# Reading a nanobody interface with a Clostridium DUF3783 protein

The starting design is a nanobody (VHH) that lies against a helix of its target, a DUF3783 domain-containing protein from Clostridium, and extends its CDR3 loop to a neighboring strand.

Target sequence: MAINYQCILAYGLTQEELDKIQKRRLKVKEVTNENASMRIVDILCEESKENTYAELPVNEKALIFNGYNDKELRNAIKFIRTFIEGGVLAVVTEQSSKWTFKDLMEHLIEEREWYKAKGQLK

Starting nanobody: QLQLVESGGGLVQAGGSLRLSCTASGSAFDMGWFRQGPGKEREFVAYIITTSGSTYYADSVKGRFTISRDNAKNTLYLQMNSLKSEDTAVYYCAAFVLLVDIEDVWGKGTRVTVSS

Co-folded model of the target and the binder:
């Protein structure tokens, strides 16, 4: 399965939030503690792996976009931000695809807090 | 506005070494080096996380290149050893952001040419 197909890796969303995304015909793959230690690329390729459990931060949301071009990404983010506040939103890159979901999410949270402290993000 | 200026590029023989510098007007959470070879897409080379000091490298440069920072000088370095002709590229310093809410900052680049 090619990793350049379009989908959103999502953690920490409510069922209502998931339903809204799916009604817009945006493909979502849910990440939970059960697969949080898998690398992004392995989640996208639906690889079966051992020892995939990891504890993710509670009360946090993550949406990681794969396979979106710039216009599609702007439109998806605009839509999602009408009903989701906070969290971390990012794209899958060649570099980040080699990270585990947990490592990527923790990095994104640290990045958010660092830029909030500098007054460059709300 | 954060600004990044690269220096240290030049012509070097294969097997040689070169040290690139990137002077920043401020700090960023992630900083790194990317490169673009002739007729190729820009590719990741190395980056460092400023808070932890953790470093990451592309497979093609592991063991040969070393990224480091001098926090006092707001300067990022790339030590390039055992250079190969395929390392020929324009090297860009970046303060990149994984969050979609903030734009990356890129330098103008410094050219490295490795002759055989």
């Amino acid at each position: 399965m090619a990793i350049n197909y379009q989908c959103i890796l999502a953690y920490g969303l409510t069922q209502e939030e998931l339903d809204k995304i799916q009604k817009r015909r945006l493909k979502v793959k849910e990440v939970t503690n059960e697969n949080a230690s898998m690398r992004i690329v392995d989640i996208l390729c639906e690889e079966s792996k051992e020892n995939t459990y990891a504890e993710l931060p509670v009360n946090e949301k993550a949406l990681i976009f794969n396979g979106y071009n710039d216009k599609e990404l702007r439109n998806a983010i605009k839509f999602i931000r009408t009903f989701i506040e906070g969290g971390v939103l990012a794209v899958v890159t060649e570099q980040s695809s080699k990270w585990t979901f947990k490592d990527l999410m923790e990095h994104l949270i640290e990045e958010r807090e660092w830029y909030k402290a500098k007054g460059q993000l709300k | 506005q954060l600004q990044l200026v690269e220096s240290g590029g030049g012509l070097v023989q294969a097997g040689g070494s070169l040290r690139l510098s990137c002077t920043a007007s401020g700090s960023a959470f992630d900083m790194g080096w990317f490169r673009q070879g002739p007729g190729k897409e820009r590719e990741f080379v190395a980056y460092i996380i400023t808070t932890s000091g953790s470093t990451y490298y592309a497979d093609s440069v592991k063991g040969r290149f070393t990224i480091s920072r001098d926090n006092a000088k707001n300067t990022l370095y790339l030590q390039m050893n055992s250079l190969k002709s395929e390392d020929t590229a324009v090297y860009y310093c970046a303060a990149f952001v994984l969050l979609v809410d903030i734009e990356d900052v890129w330098g103008k680049g410094t050219r490295v040419t490795v002759s055989s």

Numbering runs sequentially along each chain and follows no antibody scheme. Binder Phe29 covers the helix face running from target His107 to Tyr115. In CDR3, Val97 through Val100 form a hydrophobic stretch, with Val100 hydrogen bonding backbone to backbone with target Leu89. Binder Asp101 forms a salt bridge with target Arg81.

All structures and binding effects here are computed, with none measured. Each mutant is compared with the parent, meaning the best design up to that point.

## 1. Ala28 to Met

Binder Ala28 only grazes target Trp114 and Tyr115. Methionine here is predicted to diminish binding sharply, and no reliable pose emerges. There may be too little room for a long side chain beside those rings, so the parent keeps alanine.

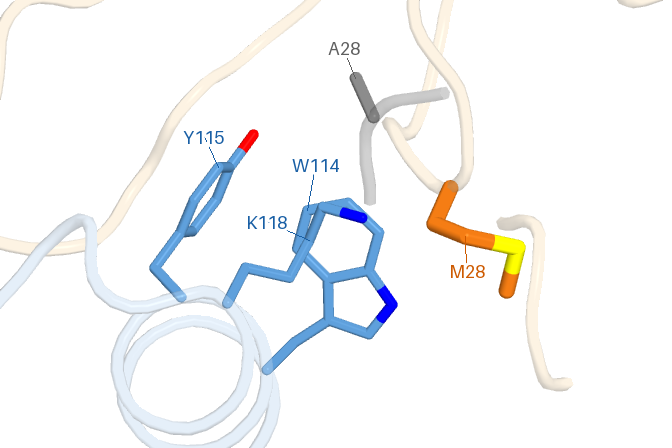
Ala28 to Met, overlaid on the parent's pose, with the old side chain gray, the new one orange and target Trp114, Tyr115 and Lys118 blue. In every panel, a dashed line is a polar contact in that particular model; only those that persist from model to model count as bonds in the text.

## 2. Leu99 to Asn

Binder Leu99 nestles among target Val88, Leu108, Glu111 and Arg112, and its backbone hydrogen bonds to Glu111. With asparagine, predicted binding is essentially unchanged, and the parent stays.

Asn99 keeps the backbone bond and adds hydrogen bonds to target Glu111 and the Leu108 backbone, while binder Asp101 loses touch with target Leu121. The new polar bonds plausibly make up for the lost packing.

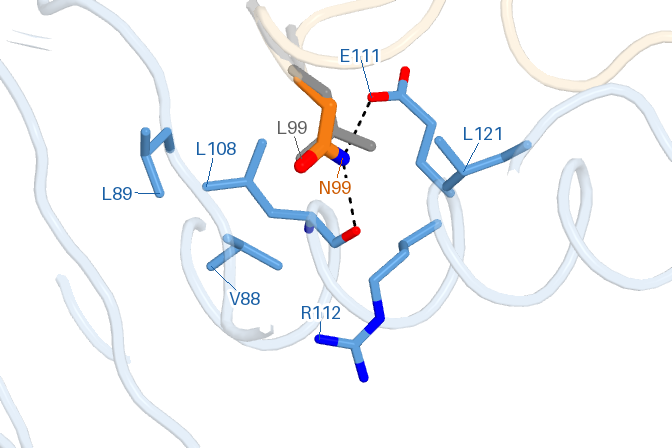
Leu99 to Asn among target Val88, Leu108, Glu111 and Arg112.

## 3. Leu99 to Trp

The same binder leucine, lying between target Val88 and the helix, now becomes tryptophan. This is predicted to diminish binding greatly, and the mutant cannot be placed with confidence. Since the compact asparagine is tolerated, bulk is the likely problem.

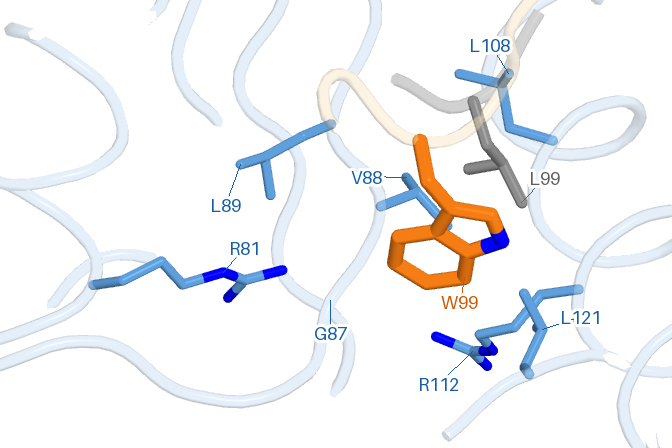
Leu99 to Trp near target Val88, Leu108, Arg112 and Leu121.

## 4. Tyr47 to Val, Leu98 to Asn and Leu99 to Trp

Binder Tyr47 rests on target Trp99, Leu98 contacts target Trp99, His107 and Leu108, and Leu99 sits by target Val88 and Arg112. Together the mutations are predicted to diminish binding severely, leaving no dependable pose. Tryptophan at binder position 99 does similar damage alone, so little can be concluded about the other two.

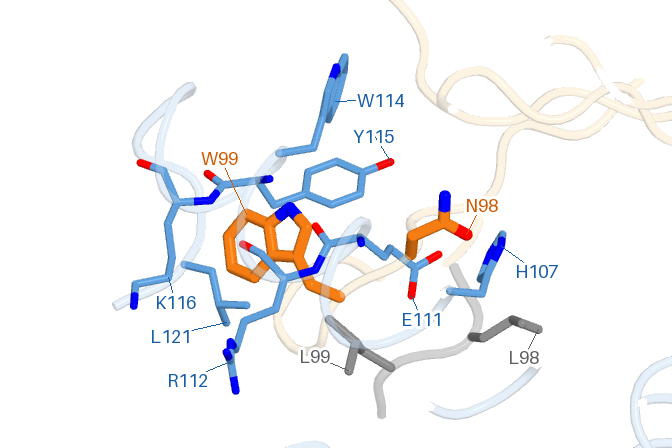
Leu98 to Asn and Leu99 to Trp, overlaid on the parent's pose near target His107, Glu111, Arg112 and Tyr115.

## 5. Asp101 to Glu

Binder Asp101 pairs with target Arg81 and leans on Leu121. Lengthening it to glutamate is predicted to boost binding, and this mutant becomes the parent.

Glu101 keeps the salt bridge and now lies against target Ile77 instead of Leu121. Binder Val100 gains contact with target Val91, while binder Leu98 leaves target Trp99. The extra methylene may let the charges pair while the loop settles closer to the strand.

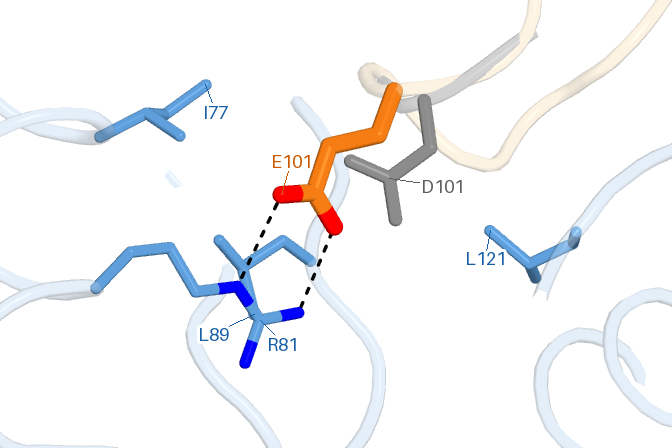
Asp101 to Glu with target Ile77, Arg81, Leu89 and Leu121.

## 6. Ala28 to Asp

In this parent, binder Ala28 just brushes target Trp114. Aspartate is predicted to diminish binding steeply, and gives no trustworthy pose. With both a greasy and a charged replacement faring badly, the position probably needs a small residue, for clearance or for loop shape.

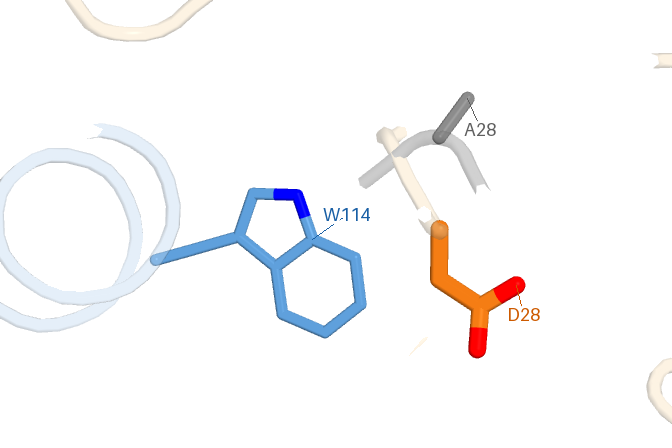
Ala28 to Asp beside target Trp114.

## 7. Val97 to Ser

Binder Val97 sits against target Glu111 and Tyr115. Serine makes no appreciable difference to predicted binding, so the parent is retained.

Ser97 still touches Tyr115 and hydrogen bonds to Glu111, but the backbone of binder Leu99 loses its own bond to that glutamate. The gain and loss appear to cancel.

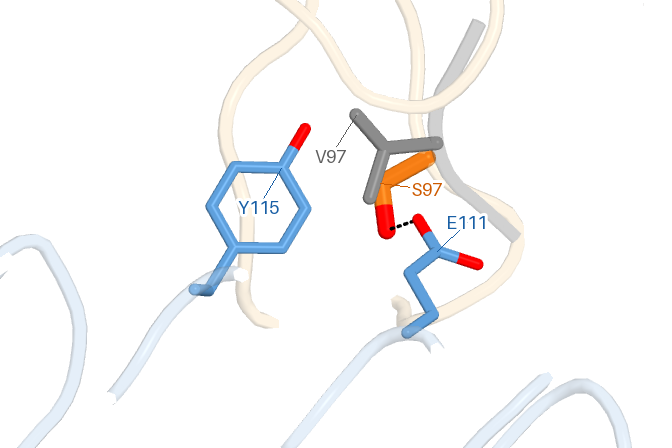
Val97 to Ser with target Glu111 and Tyr115.

## 8. Thr51 to Met and Ile102 to Phe

Binder Thr51 skims target His107 and Glu110, while Ile102 fits against target Tyr115 and Leu121. The pair is predicted to diminish binding and is dropped.

Met51 only just reaches Glu110, and Phe102 keeps Leu121 but gives up Tyr115. Binder Phe44 and Ile49 also lose target Gln95 and His107, respectively. Such scattered losses suggest that the nanobody shifts, though either mutation could be responsible.

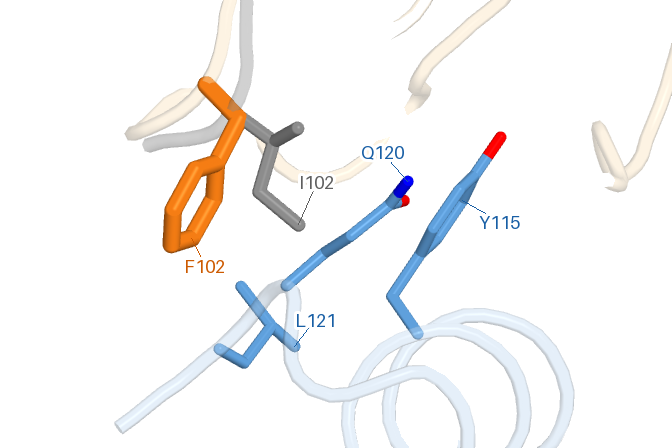
Ile102 to Phe near target Tyr115, Gln120 and Leu121.

## 9. Asp30 to Arg, Ile49 to Leu and Leu99 to Lys

Binder Asp30 hydrogen bonds to target His107 and lies near Glu111, another negative charge. Binder Ile49 contacts target Trp99 and His107, and Leu99 occupies its niche by target Val88 and Leu108. This combination is predicted to diminish binding, leaving the parent in place.

Arg30 forms a salt bridge with Glu111, but Lys99 loses the Val88 and Leu108 packing and approaches the positive target Arg81. Leu49 hardly reaches His107, which binder Phe29 and Leu98 also release. Repulsion and looser packing may outweigh the new charge pair.

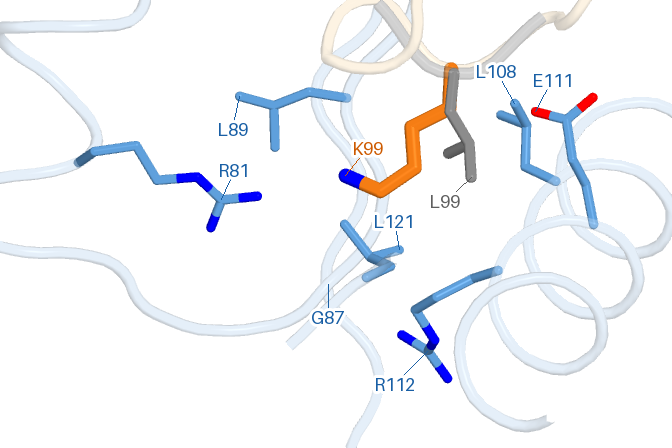
Leu99 to Lys with target Arg81, Leu108, Glu111 and Arg112.

## 10. Phe29 to Trp, Tyr47 to Asn and Val100 to Ile

Binder Phe29 covers the target helix, Tyr47 now touches target Gln95, and Val100 contacts target Ile77 and the strand from Leu89 to Val91. Changing all three is predicted to diminish binding drastically, with no convincing pose. Enlarging two well-packed residues could crowd the interface, but the individual effects cannot be separated.

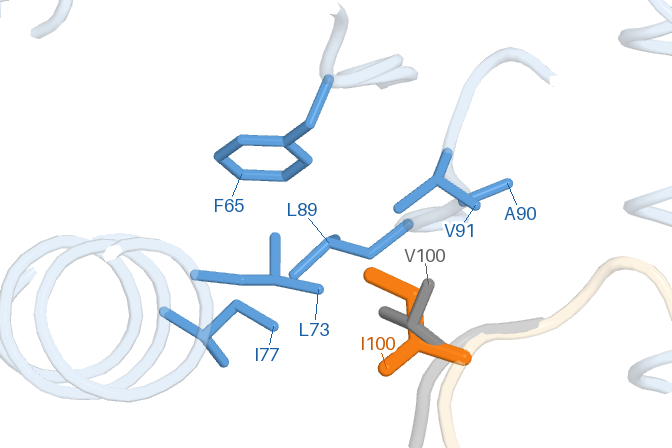
Val100 to Ile among target Leu73, Ile77, Leu89, Ala90 and Val91.

## 11. Leu99 to Trp in the Glu101 parent

Binder Leu99 still contacts target Val88, Leu108, Glu111 and Arg112. In this background too, tryptophan is predicted to diminish binding greatly.

This time there is a pose to inspect. The ring keeps Val88 and Arg112 but trades packing against Leu108 and Glu111 for target Gly87 and Leu121, while the backbone bond to Glu111 survives. It seems too large to sit where leucine does.

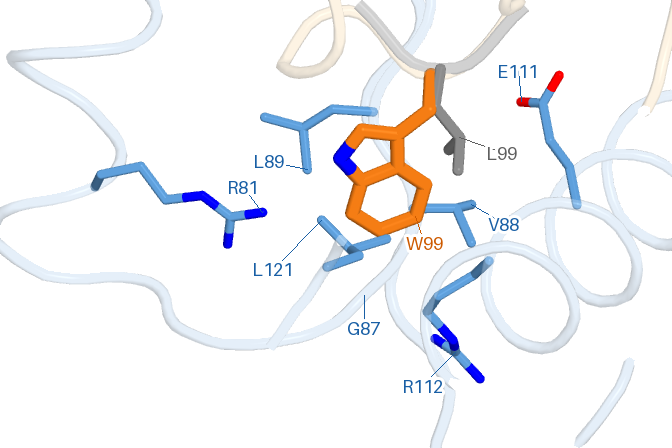
Leu99 to Trp with target Gly87, Val88, Glu111, Arg112 and Leu121.

## 12. Glu103 to Tyr

Binder Glu103 has no consistent contact with the target. Tyrosine is predicted to diminish binding strongly, and the pose becomes uncertain. The contacts do not explain this, although an effect on CDR3 shape is possible.

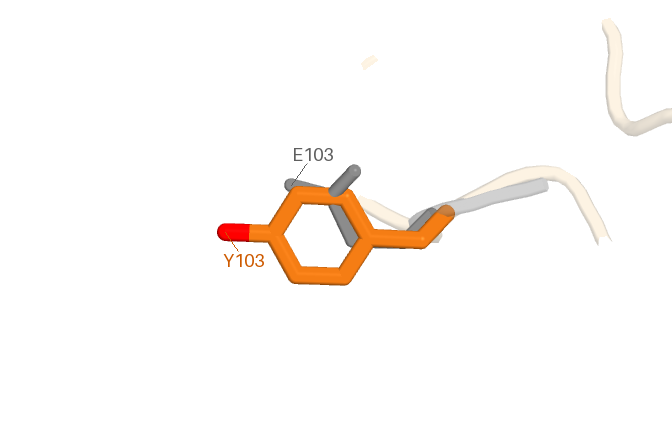
Glu103 to Tyr, with no target residue near enough to be drawn.

## 13. Phe29 to Val

The ring of binder Phe29 spans target His107, Glu110, Glu111, Trp114 and Tyr115. Shrinking it to valine is predicted to diminish binding heavily. Val29 reaches only Glu111, which suggests that coverage of successive helical turns is a major support for this interface.

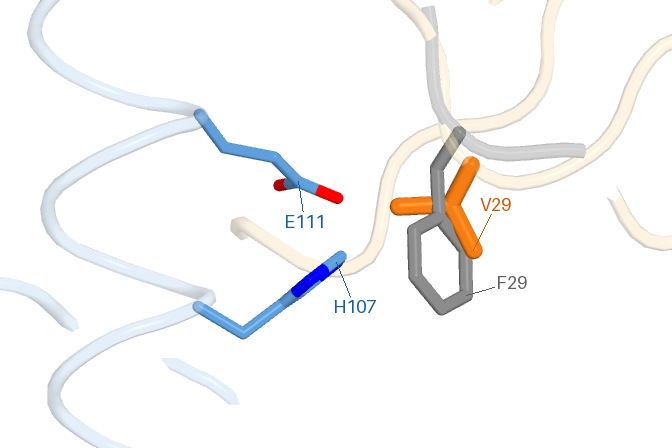
Phe29 to Val near target His107 and Glu111, with the parent overlaid on the mutant's pose.

## 14. Asp30 to Arg, Thr51 to Ser and Val97 to Ser

Binder Asp30 bonds to target His107 near the like-charged Glu111, Thr51 grazes target His107 and Glu110, and Val97 meets target Glu111 and Tyr115. The set is predicted to boost binding, and all three mutations join Glu101 in the new parent.

Arg30 forms a salt bridge with Glu111, Ser97 hydrogen bonds to it, and Ser51 lightly touches target Trp114. Binder Phe29 gains a backbone bond to Tyr115 and Leu98 regains target Trp99, although Phe29 and Ile49 lose some packing.

Turning repulsion into attraction at Glu111 is an appealing explanation, especially as Ser97 alone is neutral. However, Arg30 is never tested by itself and also appears in the unfavorable mutant 9, so the credit belongs to the combination.

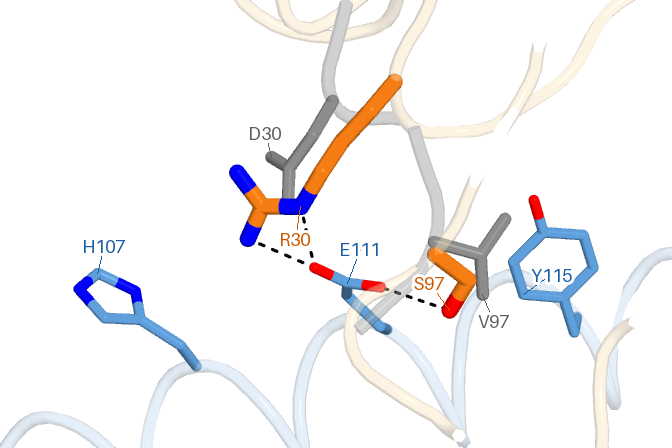
Asp30 to Arg and Val97 to Ser with target His107, Glu111 and Tyr115.

## 15. Leu99 to Phe

Binder Leu99 remains against target Val88, Leu108, Glu111 and Arg112. Phenylalanine is predicted to diminish binding sharply, so leucine stays.

The ring touches the same residues, and contacts even appear elsewhere, including a salt bridge from binder Asp59 to target Lys98. However, the backbones of binder Phe29 and Leu98 lose their hydrogen bonds to target Tyr115 and Glu111, respectively. Fitting the ring probably disturbs its surroundings.

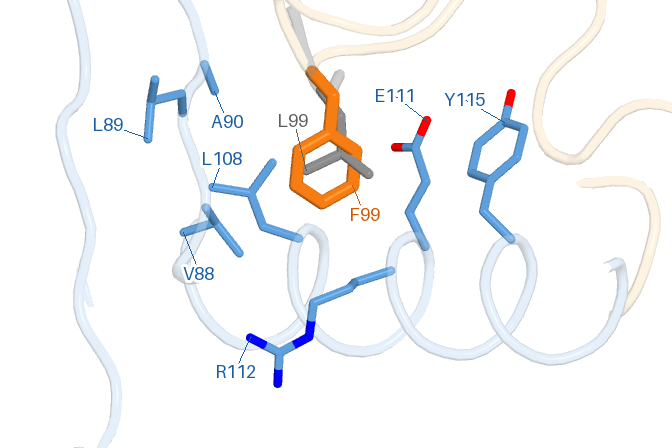
Leu99 to Phe among target Val88, Leu108, Glu111 and Arg112.

## 16. Ser51 to Ile and Leu98 to Trp

Binder Ser51 scarcely reaches target Trp114, while Leu98 contacts target Trp99 and Leu108 and bonds through its backbone to Glu111. These mutations are predicted to boost binding, and both are kept.

Trp98 preserves those interactions and spreads onto target Gln95, Ser96, Leu104 and His107, while Ile51 rests on target Glu110. Binder Phe29, Arg30 and Ile49 all pick up His107, though Phe29 loses its backbone bond to Tyr115. The indole likely fills space that leucine leaves open, but Ile51 may share in the gain.

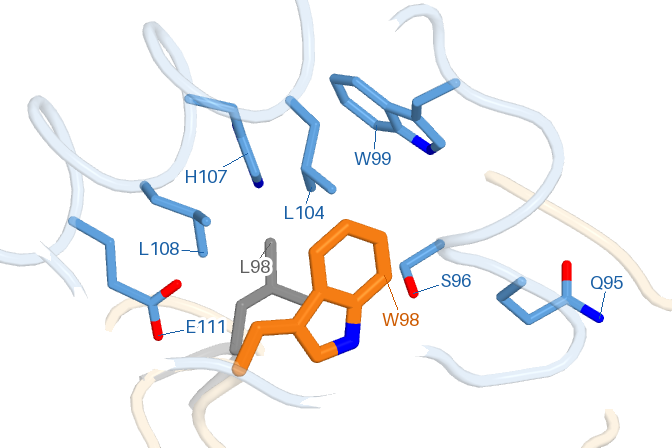
Leu98 to Trp with target Gln95, Ser96, Trp99, Leu104, His107 and Leu108.

## The best design and what the target favors

Mutant 16 is the best overall and is predicted to bind far better than the starting design. It carries Arg30, Ile51, Ser97, Trp98 and Glu101.

Final nanobody: QLQLVESGGGLVQAGGSLRLSCTASGSAFRMGWFRQGPGKEREFVAYIITISGSTYYADSVKGRFTISRDNAKNTLYLQMNSLKSEDTAVYYCAAFSWLVEIEDVWGKGTRVTVSS

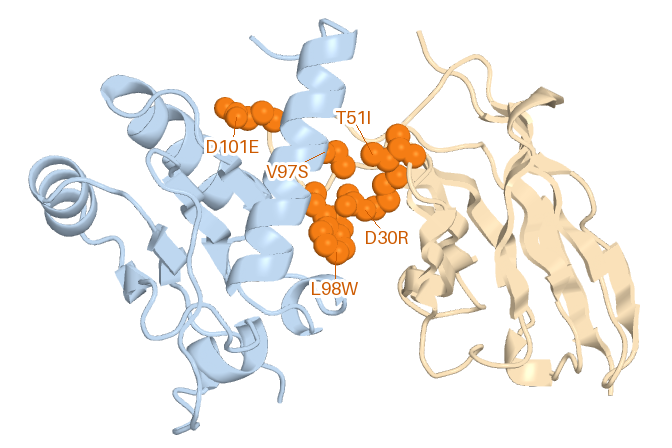
The whole final complex, with the target pale blue, the binder pale orange and side chains that differ from the start as orange spheres.

Along the target helix, the predictions favor a broad aromatic ring at binder position 29, as phenylalanine provides. They also favor polar partners for target Glu111, supplied by binder Arg30 and Ser97, although that gain is seen only in combination.

In CDR3, neighboring positions have different needs. Binder position 98 accommodates tryptophan, which is favored together with Ile51, whereas position 99 suits the more compact leucine or asparagine. Binder Val100 pairs with the target strand, Glu101 is preferred to aspartate opposite target Arg81, and Ile102 covers target Tyr115 and Leu121.

The predictions argue against enlarging binder Ala28, shrinking Phe29, placing an aromatic ring at position 99 or replacing Glu103 with tyrosine. Lysine at 99 and phenylalanine at 102 also look unfavorable, on the weaker evidence of combined mutations.